Student: A phenylalanine on a helix is the only aromatic residue in this site, which spans a helix and a strand of a KEOPS complex subunit from unclassified Candidatus Bathyarchaeota.

The target is: MEMEAEILLKYANRREAEAVARAVSPDNVKVPCGLSVETKASGSKVFTTISYSGERVGTFISTIDDLLSCISVAERTFSAIKRSI

The starting minibinder, 94 residues long, is: NKELEEIIKRLLNLLLKIAKFILEDGGSVSVSIDEEGHIEFKGDPQIEERIYLFREEYESEEEKEERKRFFKALRVLYRENIEEVKEEVEKEKQ

Modelled complex:
């Protein structure tokens, strides 16, 4: 079974986009077998592709859920840094 | 049968989380869920998410009809639950 998710995020500026992209980068996460995650920042945008070739839909669903949580954390962290300046 | 019920519940919860995420950033979200397993979210500001759940391999007519029923049910469940999510997000902004 083949599954794919494409997630495009737009931010107010390049700095925030780069911070989010670093936070969700595949270099910082371990992925299950058959799963592929790629994240790129371009200007003020972040694009993530998740691909899964396997039989466990739950694994794919959990990966997207984890990504959204990581994005939320990254956005909150960025906002906290701005406030402390 | 019970496996499909569990999968649809988990997928519904994920779709509602995505919708909530988009609504928290802006004021609107729209979703399309087709019978092929293509799910697309569009929001304002623009967050775009596409999810593809399909097999490219051989699929019997019976399996094809089961897949169509699954995504039709998912669409109905989303419509039944999204208004509560919208209300929740609106209260949190106040």
């Amino acid at each position: 079974m083949e599954m794919e998710a494409e997630i495009l995020l737009k931010y107010a500026n390049r700095r925030e986009a780069e911070a989010v992209a670093r936070a969700v980068s595949p270099d910082n996460v371990k992925v299950p077998c058959g799963l592929s995650v790629e994240t790129k920042a371009s200007g003020s945008k972040v694009f993530t592709t998740i691909s899964y070739s396997g039989e466990r839909v739950g694994t794919f669903i959990s990966t997207i859920d984890d990504l959204l949580s990581c994005i939320s954390v990254a956005e909150r962290t960025f906002s906290a840094i701005k406030r402390s300046i | 049968n019970k496996e499909l019920e569990e999968i649809i519940k988990r997928l519904l919860n994920l779709l509602l989380k995505i919708a909530k995420f988009i609504l928290e950033d802006g004021g609107s979200v729209s979703v399309s869920i087709d019978e092929e397993g293509h799910i697309e979210f569009k929001g304002d500001p623009q967050i775009e998410e596409r999810i593809y759940l399909f097999r490219e391999e051989y699929e019997s007519e019976e399996e094809k009809e089961e897949r169509k029923r699954f995504f039709k049910a998912l669409r109905v469940l989303y419509r039944e639950n999204i208004e509560e999510v919208k209300e929740e997000v609106e209260k949190e902004k106040q």

How are its mutants judged?

Tutor: Each is compared with the parent, the best design so far. All structures and effects on binding are computed, not measured.

Student: Is the E48K, R50Y mutant a tighter or a looser binder than the parent?

Tutor: Neither; predicted affinity is about the same, so the parent stays. Both positions lie on the binder's third strand and hydrogen-bond to the target's Leu8 and Glu6, before and after. These bonds join backbone to backbone, which may explain why the side chains can change.

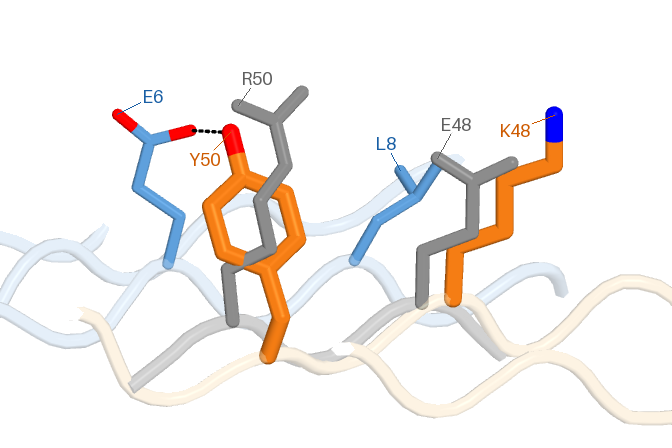
E48K and R50Y by the target's Glu6 and Leu8, with old side chains gray, new ones orange and target residues blue. Each close-up shows one of several predicted models, with close polar atoms joined by dashes; only those that persist from model to model count as bonds in the text.

Student: Could R50Y with L53P boost binding?

Tutor: No, predicted binding drops sharply. The binder's loop residue Leu53 rests against the target's Met3 and Phe60, and the mutant has no reliable placement. Proline restricts the backbone and lacks leucine's reach, making it a suspect, though it is never tried alone.

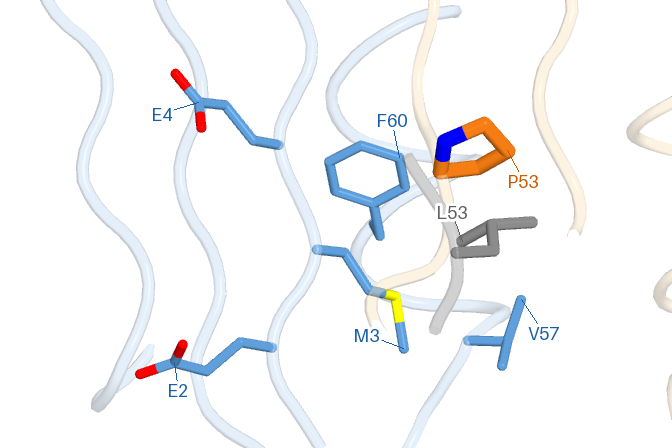
L53P with the target's Met3, Val57 and Phe60.

Student: Should the L14E, I51F mutant bind worse than the parent?

Tutor: Yes, it is predicted to be far worse. Leu14, on the binder's first helix, nestles against the target's Ile61, Ile64 and Asp65, while the binder's Ile51 meets the target's Phe60. The mutant finds no convincing pose. Glutamate would put negative charge beside hydrophobic residues and an aspartate, but the bulkier phenylalanine may contribute too.

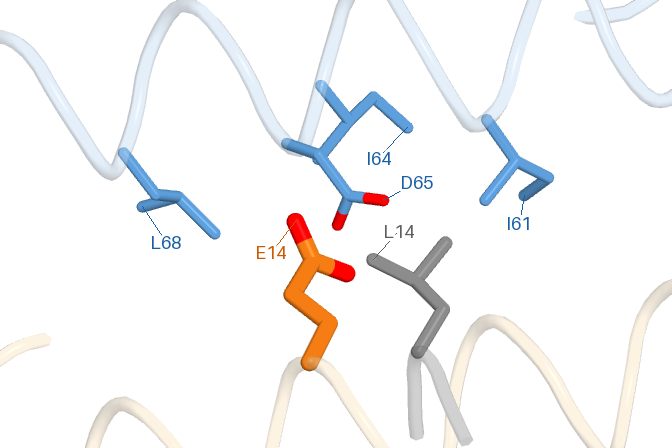
L14E among the target's Ile61, Ile64, Asp65 and Leu68.

Student: How do K17N and R55Y affect recognition of the target?

Tutor: Predicted recognition suffers badly. The binder's helix residue Lys17 forms a salt bridge with the target's Asp65, whereas its loop residue Arg55 only grazes the target's Met1. Asparagine is short and neutral, so losing the bridge could explain why no dependable complex emerges, although the two mutations cannot be separated.

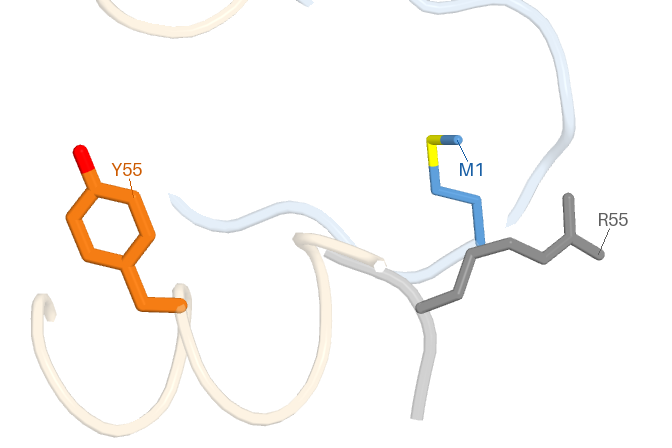
R55Y near the target's Met1, with the mutant laid onto the parent's pose.

Student: Do F21Y and I47G make binding tighter or looser?

Tutor: Neither; computed affinity roughly matches the parent's. On the binder's helix, Phe21 leans on the target's Ile71, while Tyr21 instead contacts and hydrogen-bonds to the target's Glu75. On the strand, glycine gives up the contact between the binder's Ile47 and the target's Leu9. A gain and a loss may cancel, and neither mutation is kept.

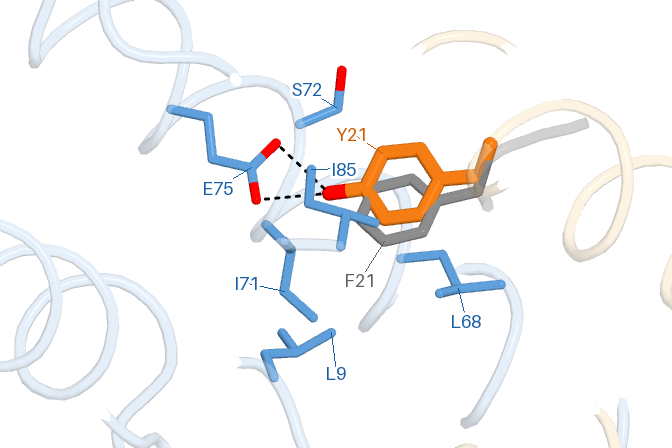
F21Y with the target's Leu68, Ile71 and Glu75.

Student: Could L53H with R55E strengthen binding?

Tutor: No, binding is expected to weaken greatly. Both are in a binder loop, and the mutant cannot be placed with confidence. Polar histidine may suit the target's Met3 and Phe60 less than leucine does, and the new glutamate may be unwelcome near the target's acidic strand.

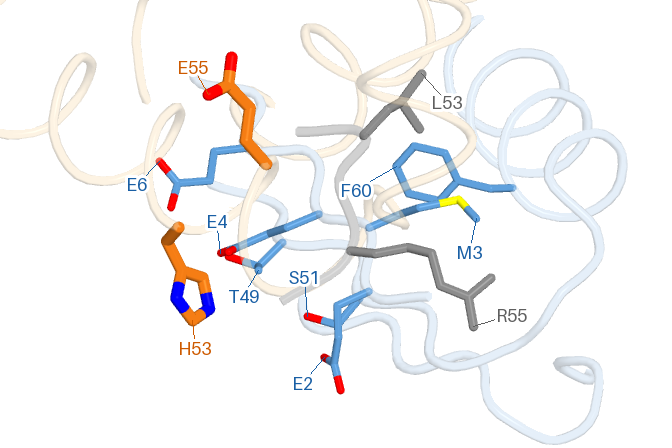
L53H and R55E, laid onto the parent's pose, near the target's Glu2, Met3, Glu4 and Phe60.

Student: Should we expect worse binding from L11V with K17E?

Tutor: Yes, predicted binding is much worse, and no pose is trustworthy. In the parent's helix, Leu11 touches the target's Ile61 and Lys17 pairs with the target's Asp65. Valine has less reach, and glutamate would turn an attraction into a repulsion. Either could account for the loss.

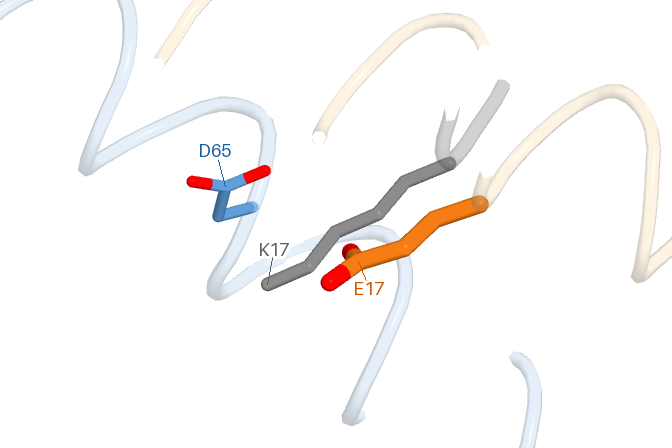
K17E beside the target's Asp65.

Student: What do K17Y and F54I do to recognition?

Tutor: Modelled recognition suffers heavily, leaving no clear bound arrangement. The binder's loop residue Phe54 only brushes the target's Met1 and Glu2, while tyrosine cannot supply lysine's charge to the target's Asp65. All three mutants lacking the binder's Lys17 fare badly, which suggests the bridge matters, though each carries a second mutation.

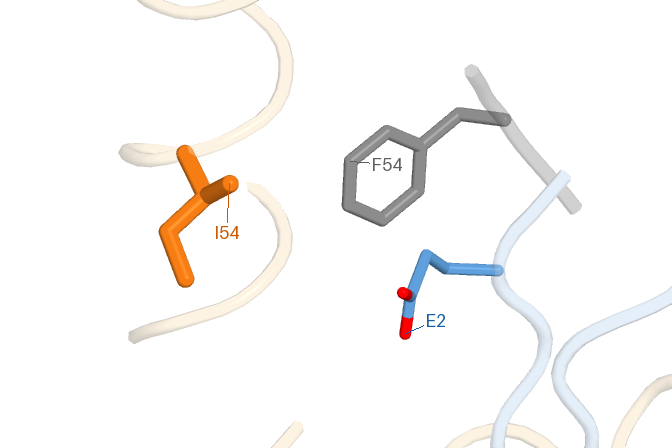
F54I near the target's Glu2, with the mutant laid onto the parent's pose.

Student: Is the P45I, E48R mutant tighter or looser?

Tutor: Tighter, by prediction, and it becomes the parent. The binder's loop residue Pro45 has no steady contact, but Ile45 lies against the target's Leu9. The strand pairing also slides by two residues: the binder's Gln46 takes over the backbone bond to the target's Leu8, and its Arg48 pairs with the target's Glu6, where a positive side chain plausibly fits well.

In the shifted pose, the binder's Ile7 and Ile18 reach the target's Met1 and Ile64. The binder's Arg10 loses hydrogen bonds to the target's Gly58 and Ser62, and its Leu11 leaves the target's Ile61. Neither mutation alone can be credited.

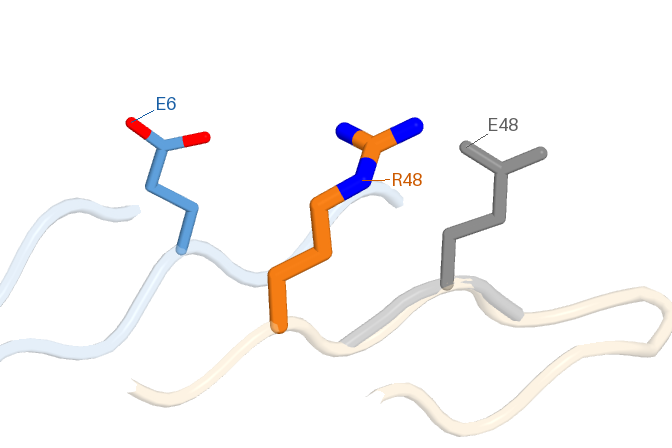
E48R by the target's Glu6, with the old binder laid onto the new pose.

Student: Could Q46M with I51R improve on this parent?

Tutor: No, predicted binding falls steeply. The pose moves again, with the binder's Met46 bonding to the backbone of the target's Glu6 instead of Leu8. The binder's Ile51 sits against the target's Met3, but Arg51 merely skims the target's Glu2. The binder's Ile18 and Ile47 lose their packing too, so poorer hydrophobic contact is a plausible cause.

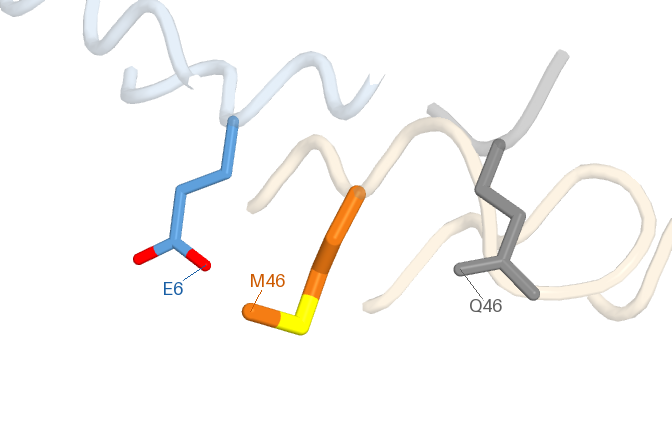
Q46M by the target's Glu6, with the old binder laid onto the new pose.

Student: Would I47A with R48K bind worse than the parent?

Tutor: Yes, far worse in the prediction. The binder's Lys48 keeps the backbone bond to the target's Glu6, but Ala47 loses isoleucine's hold on the target's Ile7. The binder's own Ile7 also leaves the target's Met1. Glycine at position 47 is tolerated alongside F21Y in the starting design, so any need for bulk here probably belongs to the shifted pairing.

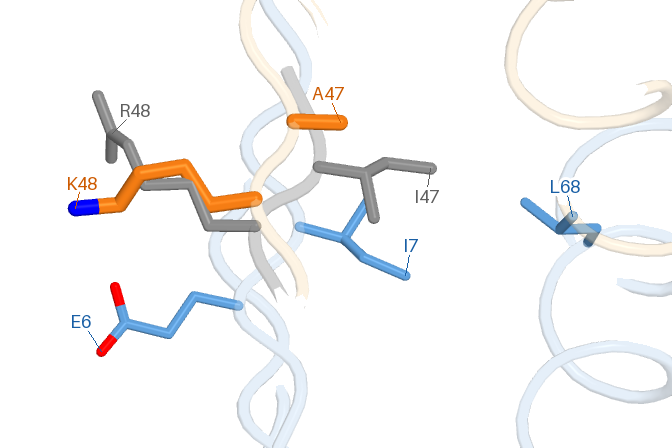
I47A and R48K with the target's Glu6, Ile7 and Leu68.

Student: How does recognition respond to I51Y and Y52K?

Tutor: Predicted recognition is essentially unchanged, and the parent stays. The binder's Tyr51 retains contact with the target's Met3 and adds its Phe60. The binder's Lys52 keeps the backbone bond to the target's Glu2 but loses tyrosine's packing against the target's Glu4. Preserving both the pairing and a large side chain at position 51 may be enough.

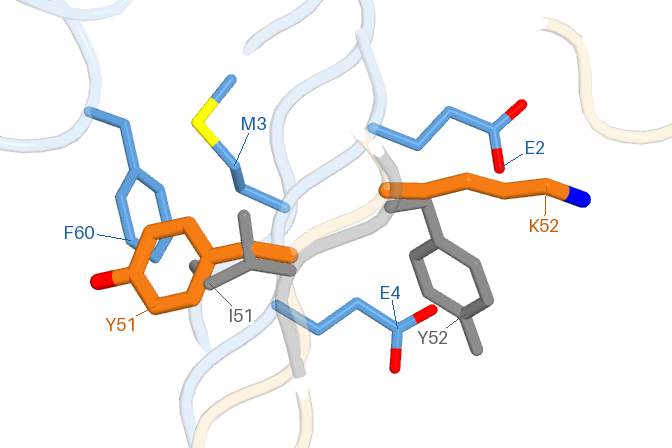
I51Y and Y52K with the target's Glu2, Met3, Glu4 and Phe60.

Student: Does F21Y with D44M give a tighter or a looser binder?

Tutor: Much looser, as modelled, with no credible pose. The parent's Phe21 lies against the target's Leu68, Ile71 and Ser72, while its loop residue Asp44 has no consistent partner. F21Y is tolerated with I47G in the starting design, so the hydroxyl may fit this pose less well, or methionine may disturb the loop. The contacts do not settle it.

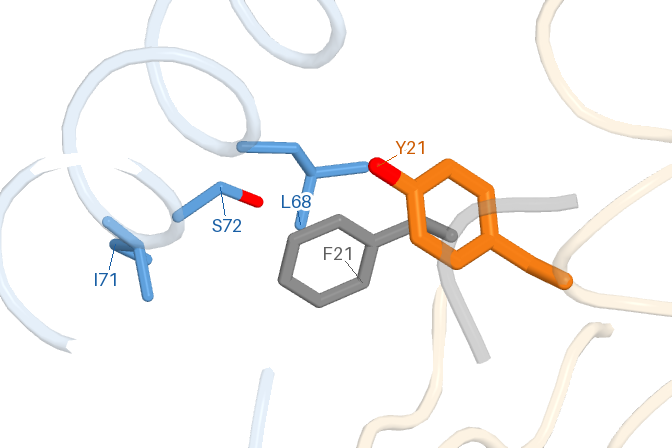
F21Y with the target's Leu68, Ile71 and Ser72.

Student: Could D25R with E49I boost binding?

Tutor: Yes, predicted binding rises greatly, and this mutant becomes the parent. On the binder's helix, Asp25 sits near the target's like-charged Glu75, whereas Arg25 forms a salt bridge with it. On the binder's strand, Glu49 touches the target's Ala5, whereas Ile49 reaches the target's Phe60. Relieving repulsion and giving that ring a hydrophobic partner both look helpful, but their shares are unknown.

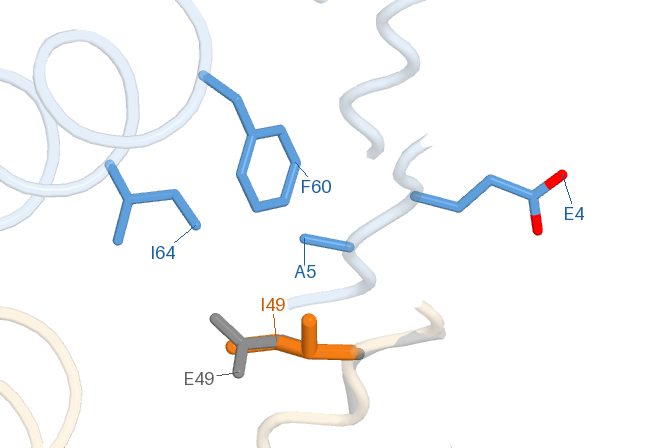
E49I with the target's Ala5, Phe60 and Ile64.

Student: Should the L14F, F21V mutant bind worse?

Tutor: No, it is predicted to bind better, and both mutations carry forward. The binder's Phe14 covers the target's Ile61 and Ile64, as leucine does, while Val21 gives up most of phenylalanine's contact with the target's Leu68 and Ile71. The binder's Arg10 and Lys17 gain packing against the target's Val57 and Asp65, as its Ile7 and Ile18 lose contacts with the target's helix. Perhaps redistributing bulk lets the helices settle together differently, but the contacts alone do not explain the gain.

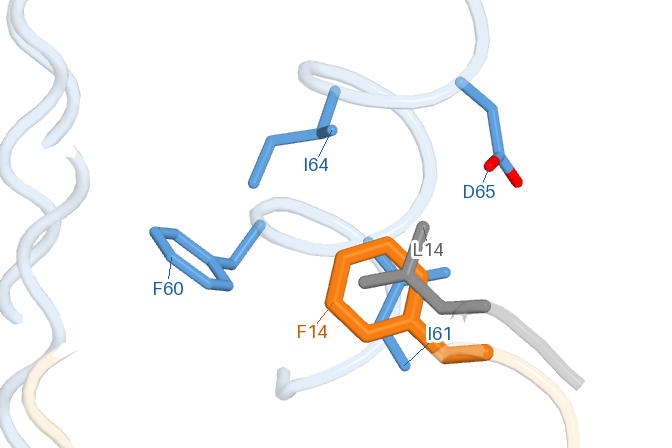
L14F among the target's Phe60, Ile61, Ile64 and Asp65.

Student: What is the effect of I49V with L53D on recognition?

Tutor: Computed recognition suffers severely, so the parent stays. Yet the binder's Val49 still meets the target's Phe60, and Asp53, like leucine, hardly touches the target's Met1. The binder's Ile7 does lose that methionine. A smaller hydrophobic side chain and extra negative charge near an acidic strand may both cost something, though the contacts change little for so large a drop.

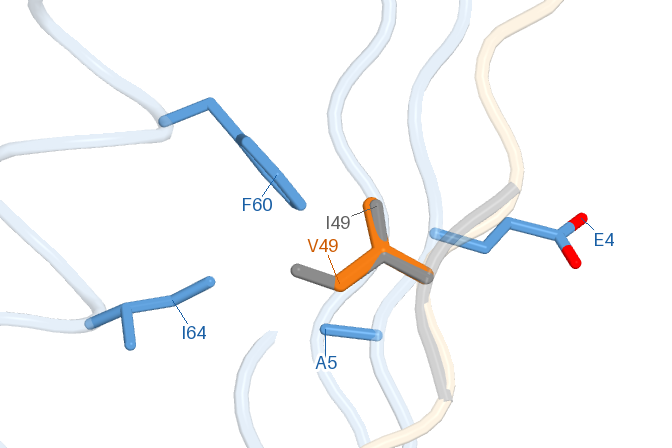
I49V with the target's Ala5, Phe60 and Ile64.

Student: Which design ranks best overall?

Tutor: The one carrying L14F, F21V, D25R, P45I, E48R and E49I. It is predicted to bind far better than the start, with a confidently modelled interface.

Its sequence is: NKELEEIIKRLLNFLLKIAKVILERGGSVSVSIDEEGHIEFKGDIQIRIRIYLFREEYESEEEKEERKRFFKALRVLYRENIEEVKEEVEKEKQ

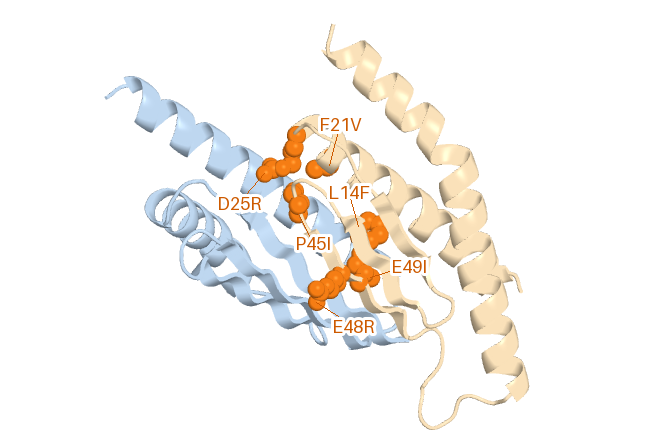
The whole final complex, with the target pale blue, the binder pale orange and side chains that differ from the start as orange spheres.

Student: So what does this target want from a binder?

Tutor: The predictions favor a strand that pairs with the target's own, with the binder's Gln46, Arg48, Arg50 and Tyr52 making backbone bonds to the target's Leu8, Glu6, Glu4 and Glu2. Alternating with these, they favor hydrophobic side chains: the binder's Ile45, Ile47, Ile49 and Ile51 against the target's Leu9, Ile7, Phe60 and Met3. On the helix, they favor a large hydrophobic residue at position 14 for the target's Ile61 and Ile64. Positive charge suits the acidic surroundings, with the binder's Lys17, Arg25 and Arg48 bridging to the target's Asp65, Glu75 and Glu6.

They disfavor acidic residues facing those carboxylates, replacing the binder's Lys17 or Leu53, putting charge at positions 14 or 51, and shrinking its Ile47 or Ile49 in the final pairing. Since every mutant changes two residues, each of these single-position rules is an inference.